Student: What is the target, and where does the binder sit?

Tutor: It is a TF-B3 domain-containing protein from the common bean, Phaseolus vulgaris. The binder, a nanobody, covers several strands and the neighboring loops and helix. The structures and binding changes we discuss are all computed, not measured.

Student: The target sequence is: MAVIPEEIVKLSAKGLFTTVNIRGENGHVDRAFAIEFENELEEEWTLSDSQGNIHIVYYNKDILCPQIVYRWSRLSDFYGFKGDHSILFRYVGNNSFNIIKISEGS

The starting nanobody, numbered sequentially along its chain, is: QVQLVESGGGLVQPGGSLRLSCVDSRSISGNVSRNWYRQAPGKERELVAALLSSGNLVYADSVKGRFTISRDNAKNTVYLQMRDLKPEDTAVYYCNLIEISDLPNEPWGQGTQVTVSS

Co-folded model of the target and the binder:
């Protein structure tokens, strides 16, 4: 089992925040978050922004290499950013997330 | 062999109504999510409504209270009932069906044009 920093475990256990790092076609999900919520996370995630836009993305349920493996690139197209990005999400339960911040770079 | 056919688009005056249909010829026993997207000229395709594989309904804020997604299992058809249409709703509307166990082989339909104009 991989070592996961305690601070990230605490944030994930609060059900509040996780970061997805977008490189190429896939989004890399914080492993601590994926492990903490393994029992409730499913493949289909809904993402909401402050403007009321909704996105549906698909999670691979692989705690060894947790990723969004389908439809994340539509977020890049929708918001018009290029290259590697990080997206901070607030998890609000039931496989639903609020987009809090988009940062350029990883 | 997956085939999605959207229909029901057309020209309508502001305040009018249309019902879009999307027929899927597949017999699907797994988890399936049914989505409607739209794309206006010069814009990216955006989610309008979804009937998620969980059974939950999701709507973009811009259409809440005006659009209703529904399904007729006997006809393998998903509908988008659009009421109180506005010029901003002008777009090509696409049906998209996602079988969760069969990612990434989700097809798009061809789209149906909706034009709201006086």
């Amino acid at each position: 089992m991989a070592v996961i920093p305690e601070e990230i475990v605490k944030l994930s256990a609060k059900g509040l925040f996780t970061t997805v790092n977008i490189r190429g076609e896939n989004g890399h999900v914080d492993r601590a978050f994926a492990i903490e919520f393994e029992n409730e996370l499913e493949e289909e995630w809904t993402l909401s922004d402050s403007q009321g836009n909704i996105h549906i993305v698909y999670y691979n349920k692989d705690i060894l290499c947790p990723q969004i493996v389908y439809r994340w690139s539509r977020l890049s197209d929708f918001y018009g950013f290029k290259g590697d990005h990080s997206i901070l999400f607030r998890y609000v339960g039931n496989n639903s997330f609020n987009i809090i911040k988009i940062s350029e770079g990883s | 062999q997956v085939q999605l056919v959207e229909s029901g688009g057309g020209l309508v005056q502001p305040g009018g109504s249309l019902r879009l249909s999307c027929v899927d010829s597949r017999s699907i026993s797994g988890n399936v999510s049914r989505n409607w997207y739209r794309q206006a000229p010069g814009k990216e395709r955006e989610l309008v409504a979804a009937l998620l594989s969980s059974g939950n309904l999701v709507y973009a804020d811009s259409v809440k209270g005006r659009f209703t997604i529904s399904r007729d299992n006997a006809k393998n058809t998903v509908y988008l009932q659009m009421r109180d249409l506005k010029p901003e709703d002008t777009a090509v509307y696409y049906c998209n069906l996602i079988e969760i166990s069969d990612l990434p082989n989700e097809p798009w339909g061809q789209g149906t044009q909706v034009t709201v104009s006086s």

Can mutating its isoleucine 100 to glutamine make it out-bind that starting design?

Tutor: No, it is predicted to fall far short. Ile100 in CDR3 rests against the target's Glu43 and Tyr58, and with glutamine no reliable binding arrangement emerges. A polar amide probably replaces that hydrophobic contact poorly. The start remains our working design.

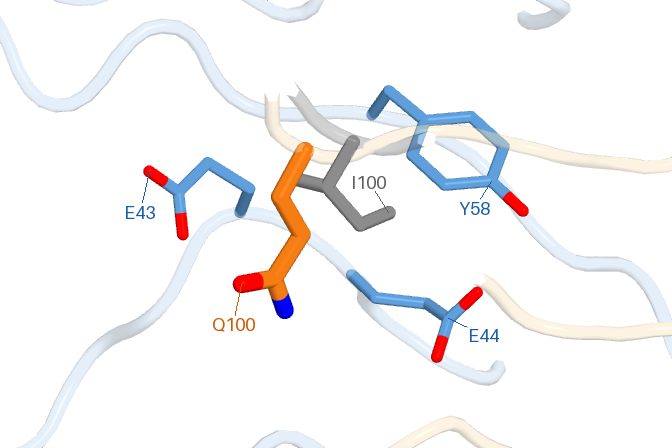
Isoleucine 100 to glutamine, overlaid on the earlier pose near target Glu43, Glu44 and Tyr58, with the old side chain gray, the new orange and the target blue. The close-ups each come from a single predicted structure, whose polar contacts are dashed; a bond that most other predictions lack is treated as absent in the text.

Student: Does isoleucine 98 to valine, with proline 104 to glycine, raise, lower or preserve binding?

Tutor: It raises predicted binding. In CDR3, Val98 keeps isoleucine's contact with target Tyr58 and adds Tyr70, while position 104 only grazes Tyr70 either way. A smaller side chain or a more flexible loop may help. Both mutations enter the working design.

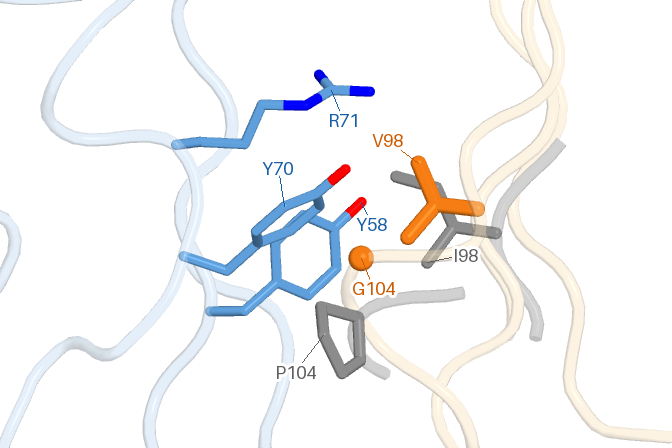
Isoleucine 98 to valine and proline 104 to glycine, with target Tyr58, Tyr70 and Arg71.

Student: Do leucine 52 to histidine and isoleucine 100 to histidine give the target a stronger partner?

Tutor: No, a much weaker one is predicted, with no dependable placement. Leu52 in CDR2 lies against target Glu44 and Ile56, so two hydrophobic contact residues become polar rings at once. Either could be responsible.

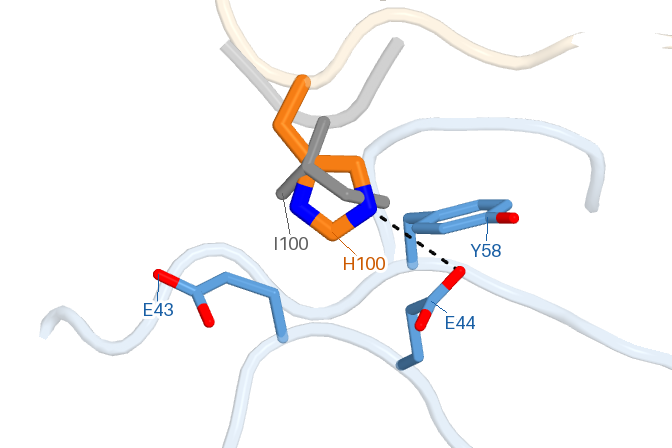
Isoleucine 100 to histidine, with target Glu43, Glu44 and Tyr58.

Student: True or false: serine 33 to lysine plus leucine 52 to methionine would boost affinity.

Tutor: False; predicted affinity drops sharply, and the pose becomes uncertain. Ser33 in CDR1 hydrogen-bonds to target Glu44. Lysine offers a complementary charge but may be too long, and methionine also reshapes the Leu52 contact.

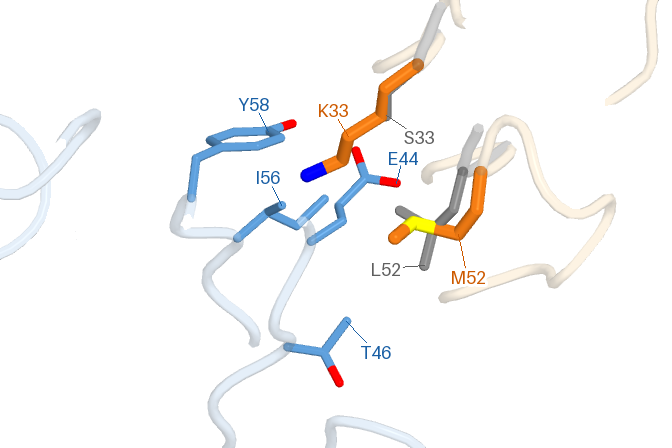
Serine 33 to lysine and leucine 52 to methionine, overlaid on the earlier pose near target Glu44, Thr46, Ile56 and Tyr58.

Student: Can serine 33 to threonine, with serine 53 to aspartate, out-bind the working design?

Tutor: No, it falls short in the prediction. Thr33 keeps the hydrogen bond to target Glu44 and nestles against it, and binder Leu47 gains contact with target His55. But in CDR2, Asp53 retains only the backbone bond to Glu44, losing serine's side-chain bond. Like charges may also repel there.

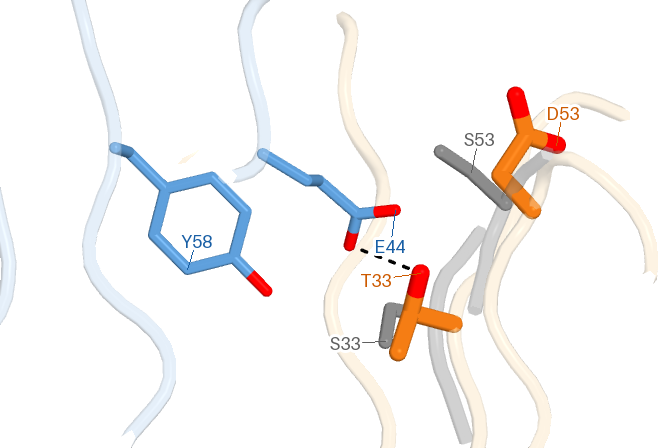
Serine 33 to threonine and serine 53 to aspartate, with target Glu44 and Tyr58.

Student: What does leucine 52 to tyrosine, with leucine 103 to phenylalanine, do to binding?

Tutor: It lowers predicted binding greatly, leaving no trustworthy pose. Leu103 in CDR3 leans on target Tyr58 and Tyr70. Aromatic rings could crowd either leucine's site, though this pair cannot tell us which.

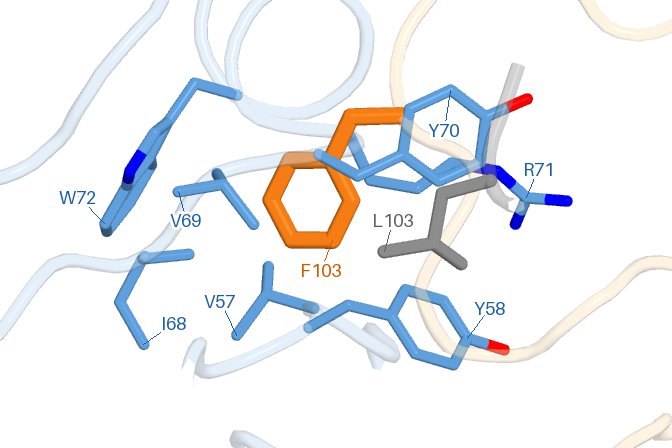
Leucine 103 to phenylalanine, overlaid on the earlier pose near target Tyr58, Tyr70 and Arg71.

Student: Would serine 33 to asparagine and leucine 52 to methionine make a stronger partner?

Tutor: No, a far weaker one, as modelled. The contacts with target Glu44 and Ile56 give way to an uncertain placement. Both variants containing Met52 fare badly, which casts suspicion on it, but both also replace Ser33.

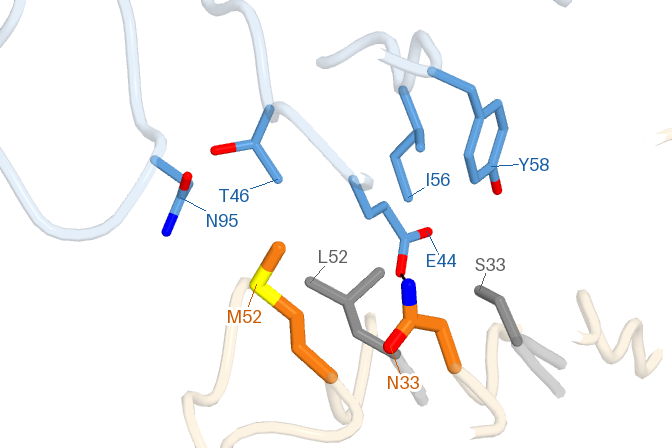
Serine 33 to asparagine and leucine 52 to methionine, with target Glu44, Thr46, Ile56, Tyr58 and Asn95.

Student: True or false: leucine 52 to arginine alone would boost affinity.

Tutor: False; computed affinity goes down. Arginine forms a salt bridge with target Glu44 and hydrogen bonds to Thr46 and the backbones of Glu44 and Asn94. Binder Leu47 and Ala60 also gain contacts. However, leucine's contact with target Ile56 disappears. Perhaps the new bonds cannot repay that loss and the cost of stripping water from a charge.

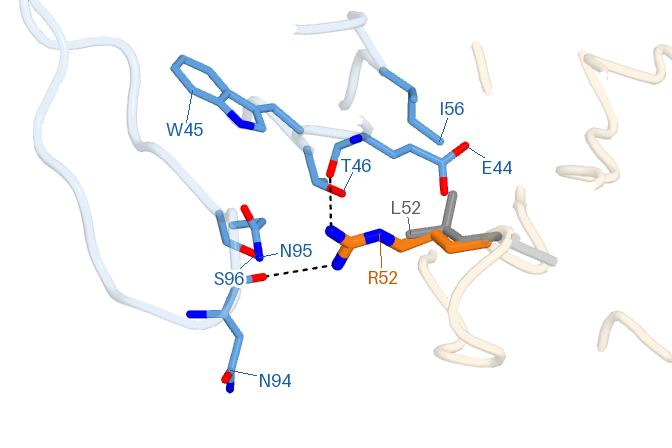
Leucine 52 to arginine, with target Glu44, Thr46, Ile56 and Asn94.

Student: Can tyrosine 59 to histidine, with asparagine 96 to arginine, beat the working design?

Tutor: No, it is predicted to trail badly, with no settled pose. Tyr59 in CDR2 only brushes target Ile54, whereas Asn96 in CDR3 hydrogen-bonds to target Arg71. Putting one arginine against another is the likelier problem.

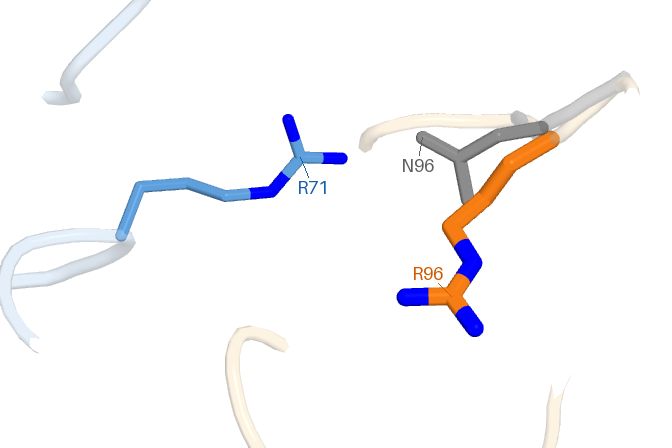
Asparagine 96 to arginine, overlaid on the earlier pose beside target Arg71.

Student: Does valine 58 to aspartate raise, lower or preserve binding?

Tutor: It lowers it steeply in the model, and no convincing complex forms. Val58 in CDR2 sits against target Thr46 and Ile54, where a short, negatively charged side chain is probably costly to bury.

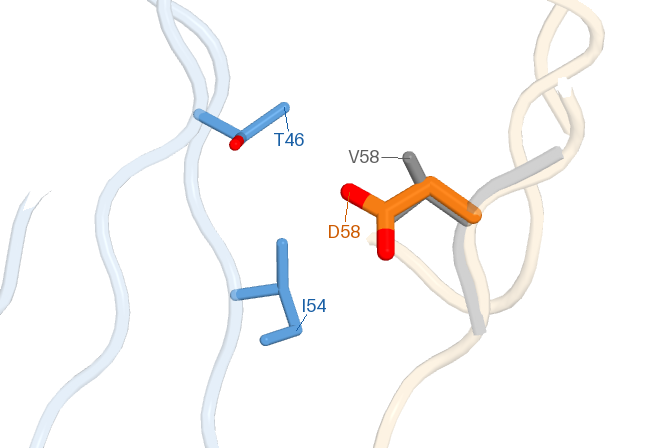
Valine 58 to aspartate, overlaid on the earlier pose near target Thr46 and Ile54.

Student: Does valine 58 to lysine give the target a stronger partner?

Tutor: Yes, a stronger one is predicted. Lysine gives up target Ile54 but keeps Thr46 and hydrogen-bonds to Ser96. Binder Leu47 and Leu52 also pick up target His55 and Thr46, respectively. Unlike aspartate, lysine can plausibly lay its hydrocarbon stem on the surface while its charge reaches farther out. Lys58 joins the working design.

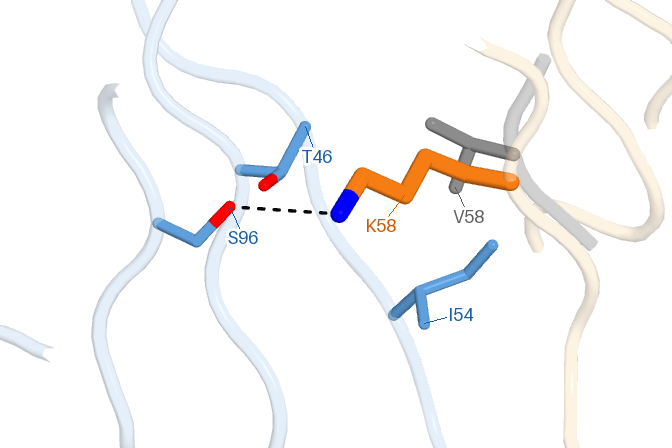
Valine 58 to lysine, with target Thr46, Ile54 and Ser96.

Student: True or false: serine 54 to tyrosine plus isoleucine 100 to proline would boost affinity.

Tutor: False; expected affinity plunges, and the placement is unreliable. Ser54 in CDR2 hardly meets target Glu44. Proline may bend CDR3 and spoil Ile100's contacts with target Glu43 and Tyr58, though the bulky tyrosine could contribute.

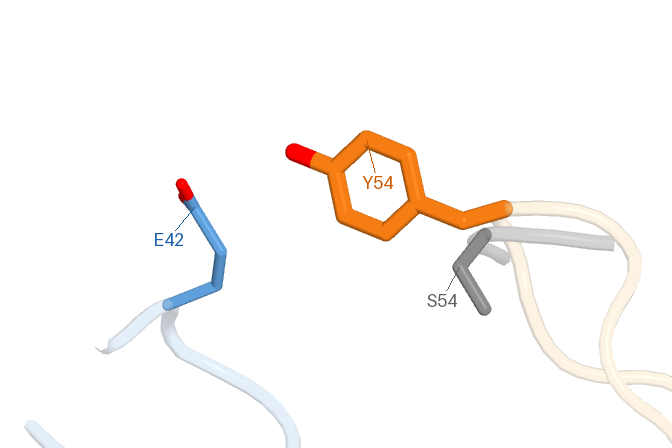
Serine 54 to tyrosine, overlaid on the earlier pose near target Glu42.

Student: Can serine 53 to arginine, with valine 98 back to isoleucine, out-bind the working design?

Tutor: No, the prediction puts it behind. Arg53 gains a salt bridge to target Glu43 and keeps the backbone bond to Glu44, but loses the side-chain bond, as aspartate does. Ile98 retains target Tyr58 and adds Arg71. The lost bond may matter, but so may the reversion.

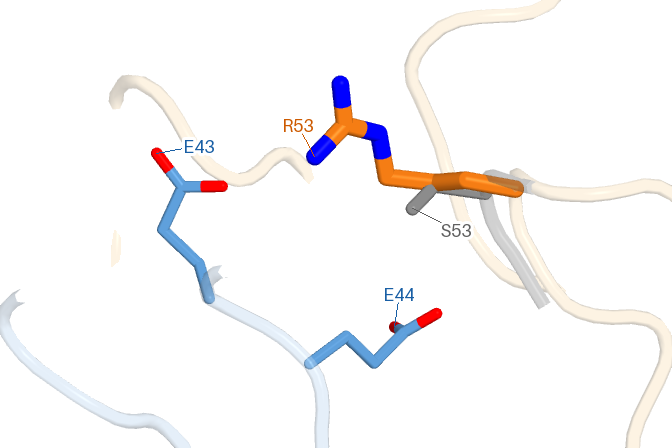
Serine 53 to arginine, with target Glu43 and Glu44.

Student: How do leucine 52 to histidine and leucine 103 to tyrosine affect binding?

Tutor: They lower predicted binding severely, with no clear pose. The leucines touch target Glu44, Thr46 and Ile56 at one site and Tyr58 and Tyr70 at the other. Again, rigid rings may fit poorly at either.

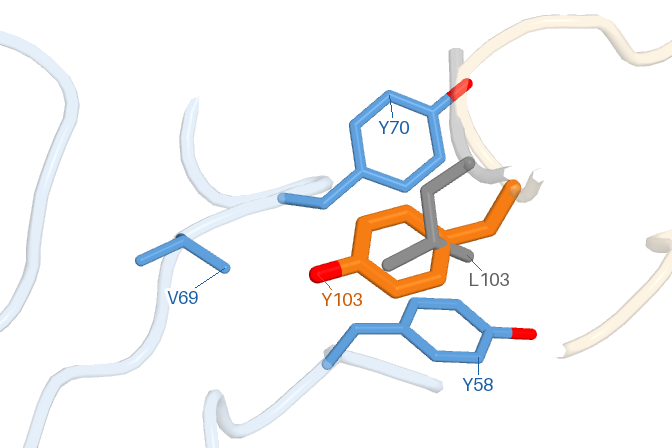
Leucine 103 to tyrosine, with target Tyr58, Val69 and Tyr70.

Student: Would lysine 58 to threonine and glutamate 106 to tyrosine make a stronger partner?

Tutor: No, a much weaker one is predicted, in a different pose. In the working design, Glu106 in CDR3 hydrogen-bonds to target Tyr70 and forms salt bridges with Arg71 and Arg74. Tyr106 merely skims target Gln51, and Thr58 holds no lasting contact. Removing both charges probably releases two anchors.

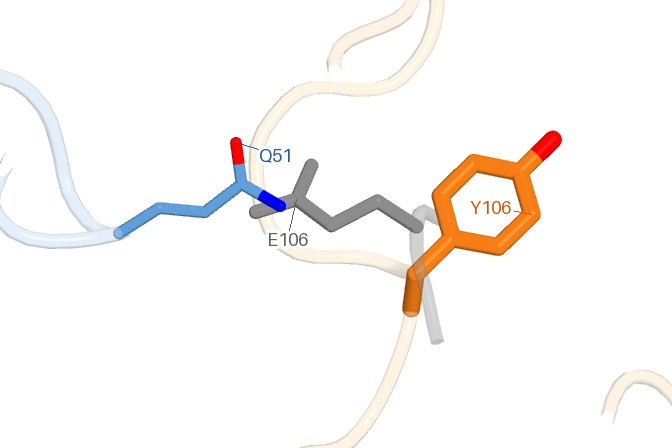
Glutamate 106 to tyrosine near target Gln51, with the old binder overlaid on the new pose.

Student: True or false: asparagine 35 to glutamine plus leucine 103 to methionine would boost affinity.

Tutor: True, predicted affinity goes up. Asn35 in CDR1 scarcely reaches target Ile56, while glutamine, one carbon longer, rests on it and hydrogen-bonds to Tyr58 and Arg71. Met103 keeps leucine's two tyrosine contacts, and binder Leu47 loses target His55. The added reach is a plausible cause, though neither mutation appears alone. Both are kept.

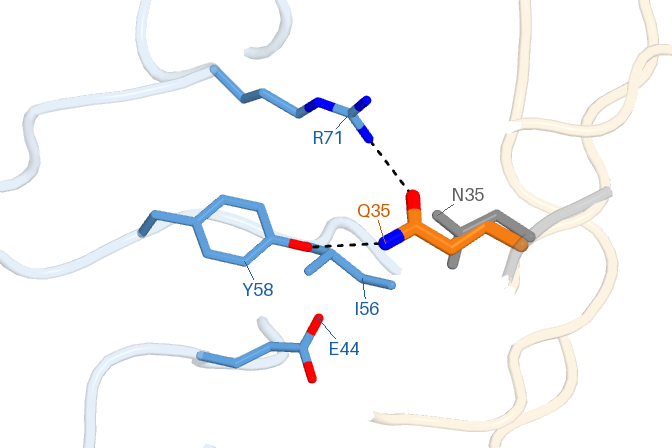
Asparagine 35 to glutamine, with target Glu44, Ile56, Tyr58 and Arg71.

Student: Which design is best overall?

Tutor: That one, carrying Gln35, Lys58, Val98, Met103 and Gly104. It is predicted to bind far better than the start, with a confidently modelled interface. Its sequence is: QVQLVESGGGLVQPGGSLRLSCVDSRSISGNVSRQWYRQAPGKERELVAALLSSGNLKYADSVKGRFTISRDNAKNTVYLQMRDLKPEDTAVYYCNLVEISDMGNEPWGQGTQVTVSS

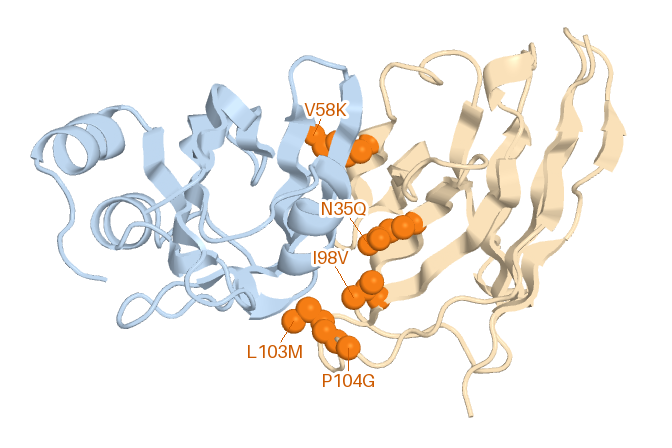
The final complex, with the target pale blue, the binder pale orange and the changed side chains as orange spheres.

Student: So what does this target want from a binder?

Tutor: The predictions favor aliphatic side chains at binder positions 52, 98, 100 and 103, covering target Ile56, Tyr58 and Tyr70. Around these, they favor small hydroxyl groups at 33 and 53 for target Glu44, amides at 35 and 96 for Arg71, lysine at 58 reaching Ser96, and glutamate at 106 beside Tyr70 and the arginines. The framework contributes too: binder Tyr37 bonds to target Arg71, Leu47 covers Ile54 and Ile56, Asp61 pairs backbones with Gly52, Glu44 meets Asp77 and Phe78, and Trp108 lies against Arg74.

They argue against glutamine at 100, aspartate at 58 and arginine at 52, despite its extra bonds. Less certainly, since these come in pairs, avoid rings at 52, 100 and 103, and like charges facing target Glu44 or Arg71.